# A minibinder against an actinomycete metallohydrolase

The binder lays its β-sheet across a long loop and the neighbouring helices of a TIGR04338 family metallohydrolase from Actinomycetes. All structures and binding outcomes here are computed, not measured.

Target sequence: MTPRDTQRAKVYAAEEFVRTLFDRATERGNRVVDFFGTQLTLPPEGRFGSVAAVQRYVDEVLAHVGADRPLMVRARRGVTAAHYERLDDDATIAVPDGRSTWALRELVVLHEIAHHLSDAEPPHGPDFVATFCGLAEAVMGAEVAYVLRVVYAKEGVR

Starting 91-residue binder: MEEKLKKFEKVKKKLTKFLKEEGYSDIKVYADIKPNKLSVYATAYKPDSTDAVRIVVKIIGKKPSLFLIPANGKPEFSKEAIERLKKLLKE

Predicted structure:
Amino acid sequence: MTPRDTQRAKVYAAEEFVRTLFDRATERGNRVVDFFGTQLTLPPEGRFGSVAAVQRYVDEVLAHVGADRPLMVRARRGVTAAHYERLDDDATIAVPDGRSTWALRELVVLHEIAHHLSDAEPPHGPDFVATFCGLAEAVMGAEVAYVLRVVYAKEGVR
Amino acid sequence: MEEKLKKFEKVKKKLTKFLKEEGYSDIKVYADIKPNKLSVYATAYKPDSTDAVRIVVKIIGKKPSLFLIPANGKPEFSKEAIERLKKLLKE
Repeated sequence: MTPRDTQRAKVYAAEEFVRTLFDRATERGNRVVDFFGTQLTLPPEGRFGSVAAVQRYVDEVLAHVGADRPLMVRARRGVTAAHYERLDDDATIAVPDGRSTWALRELVVLHEIAHHLSDAEPPHGPDFVATFCGLAEAVMGAEVAYVLRVVYAKEGVR
Repeated sequence: MEEKLKKFEKVKKKLTKFLKEEGYSDIKVYADIKPNKLSVYATAYKPDSTDAVRIVVKIIGKKPSLFLIPANGKPEFSKEAIERLKKLLKE
């Protein structure tokens, strides 16, 4: 019996809200967003046009944070959302084999890297959340980590 | 702290120079300064475009490491441009 992944839905809801903030900033050409009464400047979010570009980004992130265990990016038929998987010692981010911008955006890729770094059970528990927030800070900066932490708290994620 | 602030200003000038040479504008650079690490973050945009880039430079001791993120789908830097940036950061 695997441990219950009780906050999975809350984690994804929080992250969808964060992605909406980035989408609004991009659409308006205005990087300043009003975030619950605070004016924040969001960095431009990375977007990737190919599996190879995602793989390079993954390799660079792992190098940046000093992680040695490799992580492969593979396109898979029938996959509708990017996800992390591990079989024995082989770690993979599976991505859709179509041209889906949501599957190839930085926040989605970082979420899957955070699974690799935390290797947590349940997958969306406190260790994952702390790892993803720390990763977002290291790669995207303190304002993104702040936004993630606030939105997680508002959704009841611990 | 004072030494890391001086290092930040030097890295900021170098990143700004590189980004201007590569045709970027609206350049913002900031730092995260910790006791054993300096991280410098830069963002920039192409004029009249959503094309953007992010650069992260992490310095532990005297060794810089470089992390380049093509944002909004474009563009990746050439290998030659990346090597030019690495050389500039070592100056």

The covered surface includes the target's loop around Pro44, the helical stretch from Ala53 to Val65, and a helix end around Val139. Mutations are always in the binder.

## The sheet and its flanking loops

In trial 1, the p.Tyr45Gly mutant should bind less avidly than the starting design. Tyr45, on strand 2, rests against target Arg31 and Pro44; with glycine, the binder cannot be placed reliably. Glycine probably costs both that packing and some strand stability, and tyrosine stays.

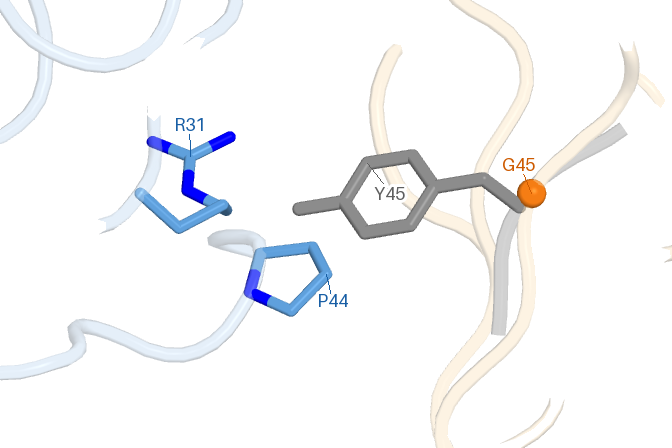
The p.Tyr45Gly site beside target Arg31 and Pro44, with the old side chain gray, the new residue orange and target residues blue. Each close-up shows one of several predicted models, with close polar atoms joined by dashes; the description keeps to bonds found in a majority of the models.

In trial 2, predicted affinity after p.Phe67Leu stands above that of the start. On strand 4, leucine gives up the ring's contact with target Tyr57 but keeps Glu60, Val61, His64 and Val139, while binder Ser65 gains a hydrogen bond to His64. The smaller hydrophobe may let the strand settle more comfortably against the helix. This becomes the best design so far.

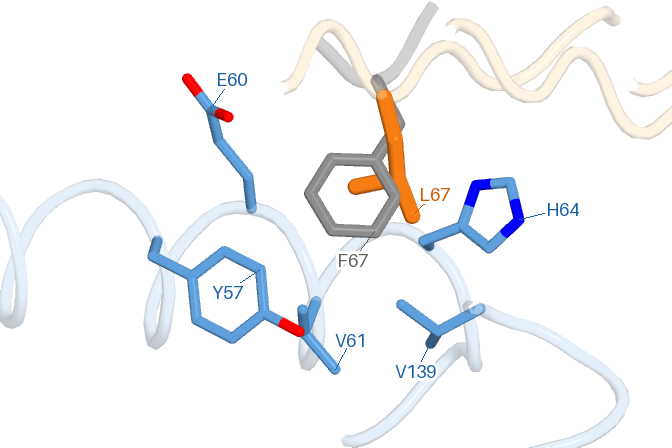
The p.Phe67Leu site among target Tyr57, Glu60, Val61, His64 and Val139.

Trial 3's p.Asp26Tyr variant is expected to bind worse. The loop aspartate forms a salt bridge with target Arg31, whereas the uncharged tyrosine finds no lasting partner. Asp26 is retained.

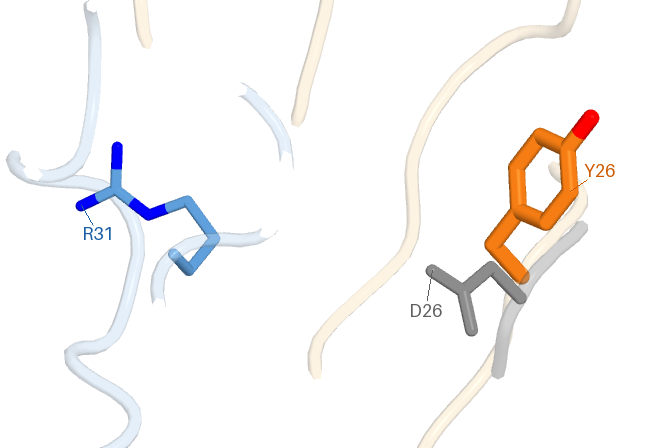
The p.Asp26Tyr site with target Arg31.

For p.Pro70Trp, trial 4 computes tighter binding, and the mutation is kept. The strand 4 proline only grazes target Gly46 and Arg47; tryptophan makes a main-chain hydrogen bond with the Arg47 backbone. Replacing proline frees an amide NH, so the gain may owe more to backbone than to indole. It comes despite binder Ala71 losing its packing against target Pro44, and binder Glu76 its salt bridge to target Arg56.

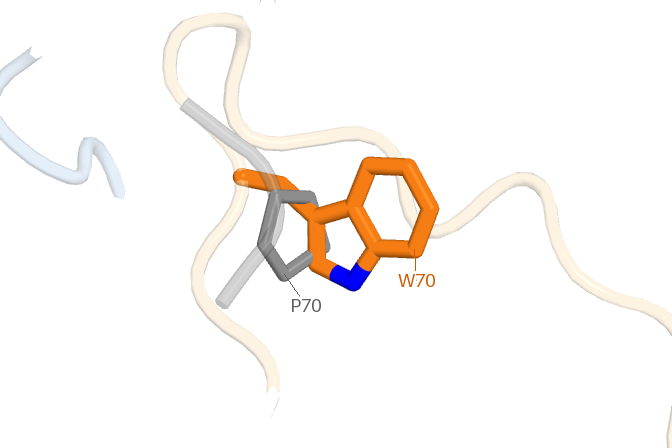
The p.Pro70Trp site, with no target residue near enough to draw.

## The helix-facing strands and the binder's second helix

In trial 5, the sequence containing p.Tyr41Trp and p.Lys79Glu is predicted to bind more loosely and is set aside. On strand 2, tryptophan preserves packing with target Ala138 and Gly141 but loses tyrosine's hydrogen bonds to the Glu137 and Ala138 backbone. Position 79, in helix 2, has no stable target contact either way. This trial alone cannot apportion the loss.

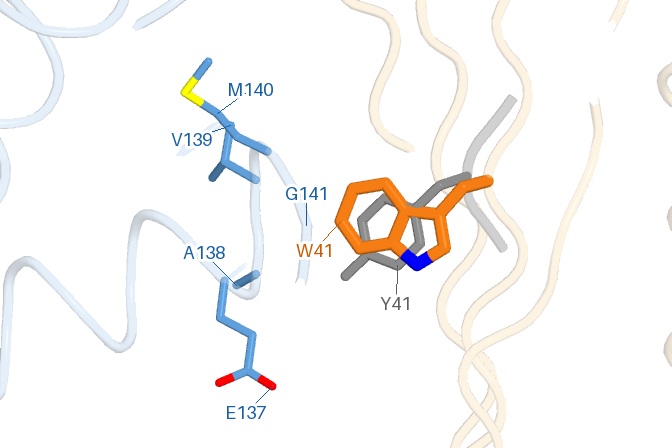
The p.Tyr41Trp site against target Glu137 through Gly141.

Once p.Leu67Phe and p.Lys86Arg are introduced in trial 6, the modelled interaction weakens, and neither is kept. Phenylalanine merely brushes target Glu60 and His64, where leucine sat snugly, and binder Ser65 loses its hydrogen bond. Neither residue at position 86, in helix 2, engages the target, so position 67 is the likelier cause, consistent with trial 2.

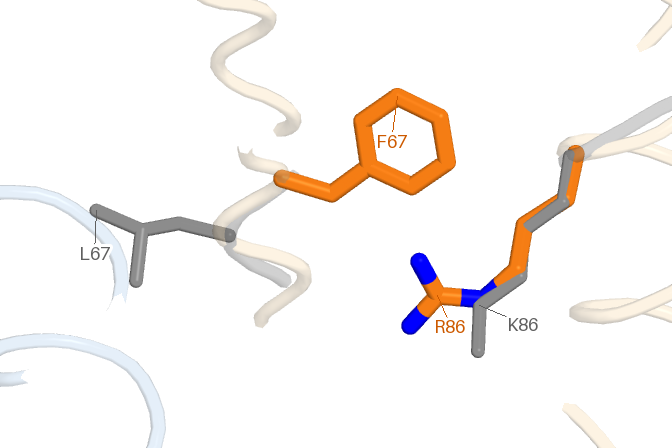
The p.Leu67Phe and p.Lys86Arg sites, with the old binder laid onto the new pose and no target residue near enough to draw.

In trial 7, the lone p.Lys79Glu mutant should bind less avidly than the best design so far, and is dropped. Position 79 still has no steady partner, and binder Glu76 even regains its salt bridge to target Arg56, so the contacts do not explain the result. Trial 5's loss therefore cannot simply be assigned to Trp41.

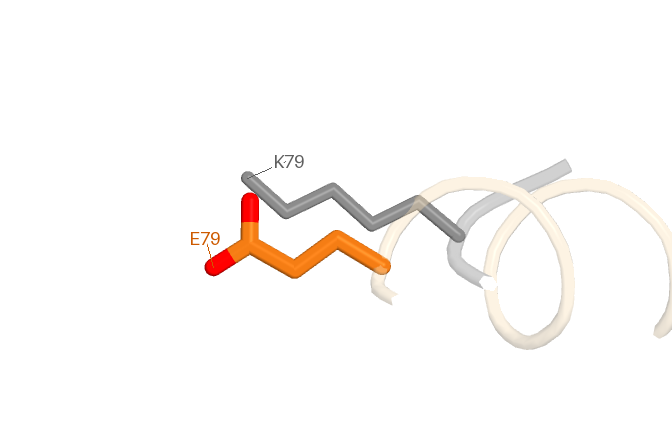
The p.Lys79Glu site, with no target residue within drawing range.

## Along the target's Pro44 loop

In trial 8, predicted affinity after p.Gly73Pro stands roughly level with that of the best design so far. The loop glycine skims target Arg47 and Phe48, while proline makes a backbone hydrogen bond with target Gly49. The bond brings no evident net benefit, and glycine stays.

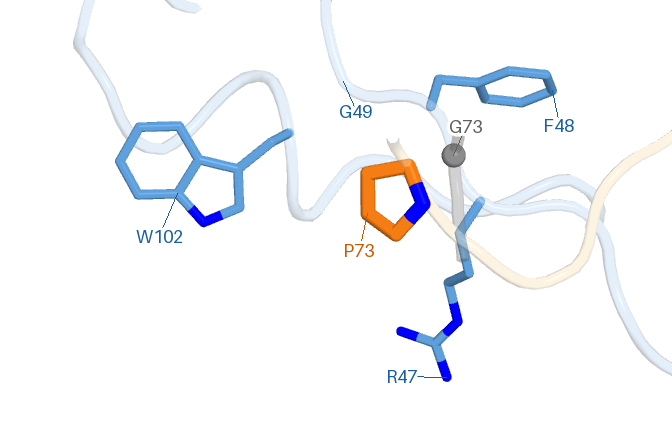
The p.Gly73Pro site with target Arg47, Phe48, Gly49 and Trp102.

Trial 9's p.Ala71Gly variant is expected to bind worse and is not kept. The loop alanine lightly touches target Pro44 through Arg47, and glycine no longer reaches Pro44. Losing the methyl group may also loosen the binder's loop.

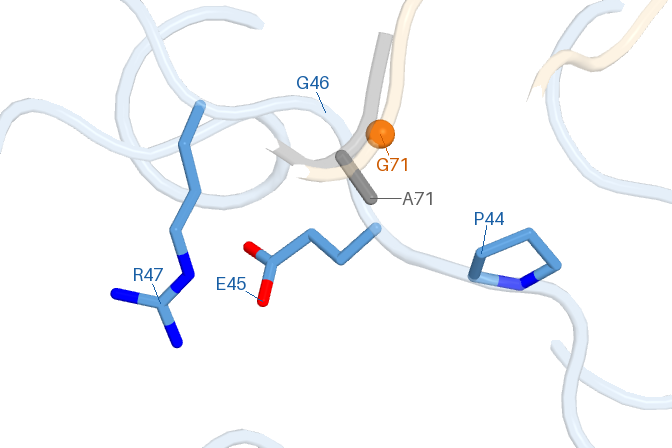
The p.Ala71Gly site beside target Pro44, Glu45, Gly46 and Arg47.

For p.Leu67Arg with p.Ala71Asn, trial 10 computes far weaker binding, and both are discarded. No reliable placement emerges to compare with the packing of Leu67 and the light contacts of Ala71. Forcing a charge against target Val61 and Val139 is a plausible cause, but neither mutation is tested alone.

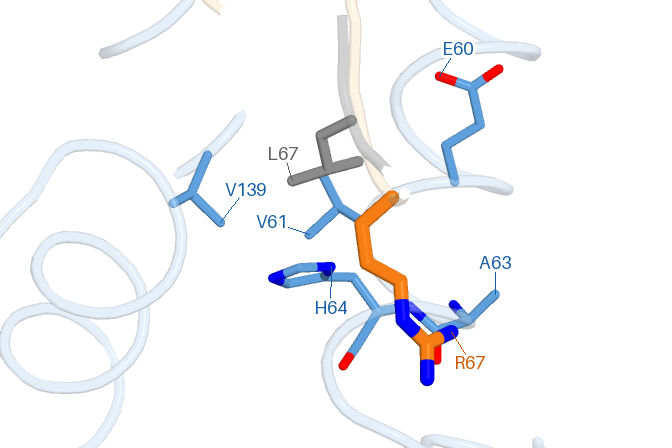
The p.Leu67Arg variant laid onto the earlier pose, near target Glu60, Val61, His64 and Val139.

In trial 11, the sequence containing p.Thr43Trp and p.Ala52Trp is predicted to bind more tightly. The original residues, on strands 2 and 3, pack only against target Pro44. Trp43 now covers target Thr41 through Pro44, and Trp52 covers Pro44 through Gly46; broad indoles plausibly suit this stretch of proline rings and backbone. Binder Gly73 and Pro75 also engage target Arg56, and binder Tyr41 reaches Met140, although the binder-to-target contacts Tyr45–Arg31, Ser65–His64 and Leu67–Val61 lapse. Both tryptophans carry forward, with credit going to the pair.

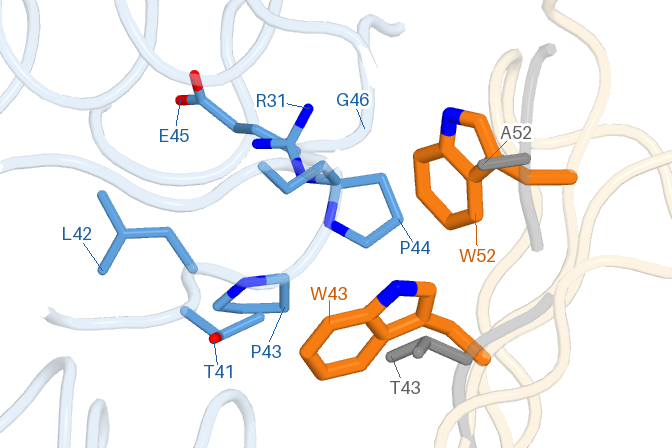
The p.Thr43Trp and p.Ala52Trp sites with target Arg31 and Thr41 through Gly46.

## Between the target's loop and His64

Once p.Arg54Ile is introduced in trial 12, the modelled interaction weakens sharply. From strand 3, Arg54 hydrogen-bonds to the backbone of target Pro44 and Val139, lies against Pro44 and Met140, and forms a salt bridge with Glu106. Isoleucine's side chain can supply none of those polar links, and the binder's placement becomes uncertain. Arginine stays.

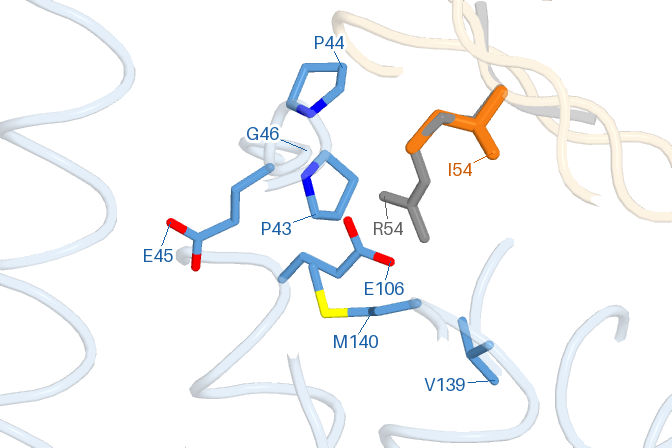
The p.Arg54Ile variant laid onto the earlier pose, near target Pro44, Glu106, Val139 and Met140.

In trial 13, the p.Leu66Gln mutant should bind far less avidly, and is dropped. Leu66, on strand 4, scarcely meets target His64; glutamine leans on it and hydrogen-bonds to the target's Ala63 backbone. The binder shifts, gaining contacts through Tyr45 and Leu68, while its Arg54, Lys58 and Leu67 lose packing with target Met140, His64 and Glu60, respectively. Leucine may help hold the sheet in its binding shape.

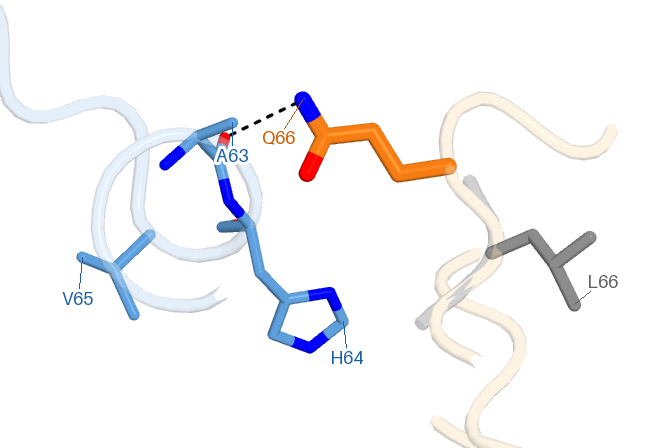
The p.Leu66Gln site beside target Ala63, His64 and Val65.

In trial 14, predicted affinity after p.Trp52Arg falls far below that of the best design so far. Arginine keeps target Pro44 but loses Glu45 and Gly46, and binder Gly73 loses its hydrogen bond to target Arg56, though binder Tyr45 regains Arg31. A flexible, charged chain apparently covers this loop less well than the indole, which is retained.

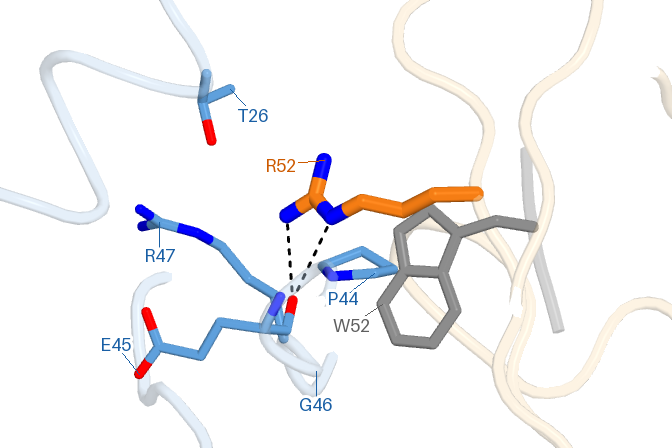
The p.Trp52Arg site with target Thr26 and Pro44 through Arg47.

Trial 15's variant, p.Lys58Arg with p.Asn72Ser, is expected to bind worse and is not kept. On strand 3, arginine still lies against target His64 and adds Ala138, but loses lysine's hydrogen bond to the His64 backbone. Loop position 72 keeps its glancing contacts with target Arg47, Phe48 and Ala53. Binder Asp32 and Ser65 gain contacts with target Ala142 and His64, respectively, so the picture is mixed and neither mutation can be singled out.

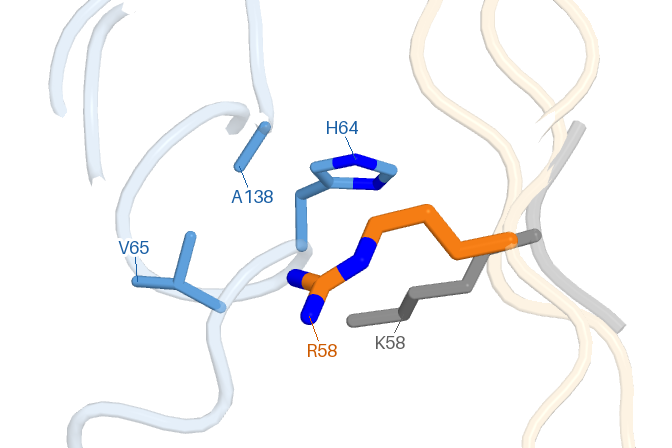
The p.Lys58Arg site with target His64, Val65 and Ala138.

For p.Trp43Thr with p.Leu67Phe, trial 16 computes far weaker binding, and neither is kept. Threonine gives up the indole's hold on target Thr41 through Pro44, while phenylalanine keeps leucine's partners and adds target Val61. Binder Arg54 loses its Pro44 packing, and binder Ala71 a backbone hydrogen bond to target Arg47. Both reversions may contribute.

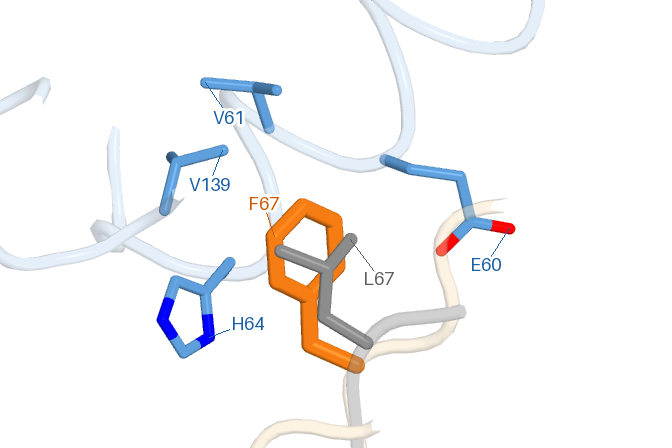
The p.Leu67Phe site among target Glu60, Val61, His64 and Val139.

## The whole interface

The overall best is the trial 11 design, carrying p.Thr43Trp, p.Ala52Trp, p.Phe67Leu and p.Pro70Trp. It is predicted to bind far better than the start.

Final sequence: MEEKLKKFEKVKKKLTKFLKEEGYSDIKVYADIKPNKLSVYAWAYKPDSTDWVRIVVKIIGKKPSLLLIWANGKPEFSKEAIERLKKLLKE

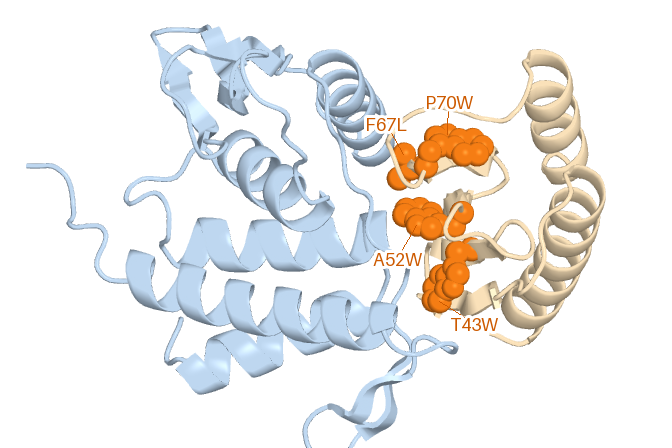
The final complex, with the target pale blue, the binder pale orange and side chains that differ from the start as orange spheres.

The predictions favor broad aromatics over the target's Pro44 loop, supplied by binder Trp43, Trp52 and Tyr45, and an arginine at 54 linking that loop to target Glu106 and Val139. Against the His64 helix they prefer leucine to phenylalanine at 67, and at 70 they prefer tryptophan to proline, possibly for its free backbone NH. They also favor an acidic residue at 26, near target Arg31. Binder Tyr41 and Lys58 hydrogen-bond to the target backbone, though neither is tested alone.

They argue against glycine at 45 or 71, isoleucine at 54, glutamine at 66, glutamate at 79, and arginine at 52 or, probably, 67. An added hydrogen bond is no guarantee of better predicted binding, especially when the surrounding packing suffers.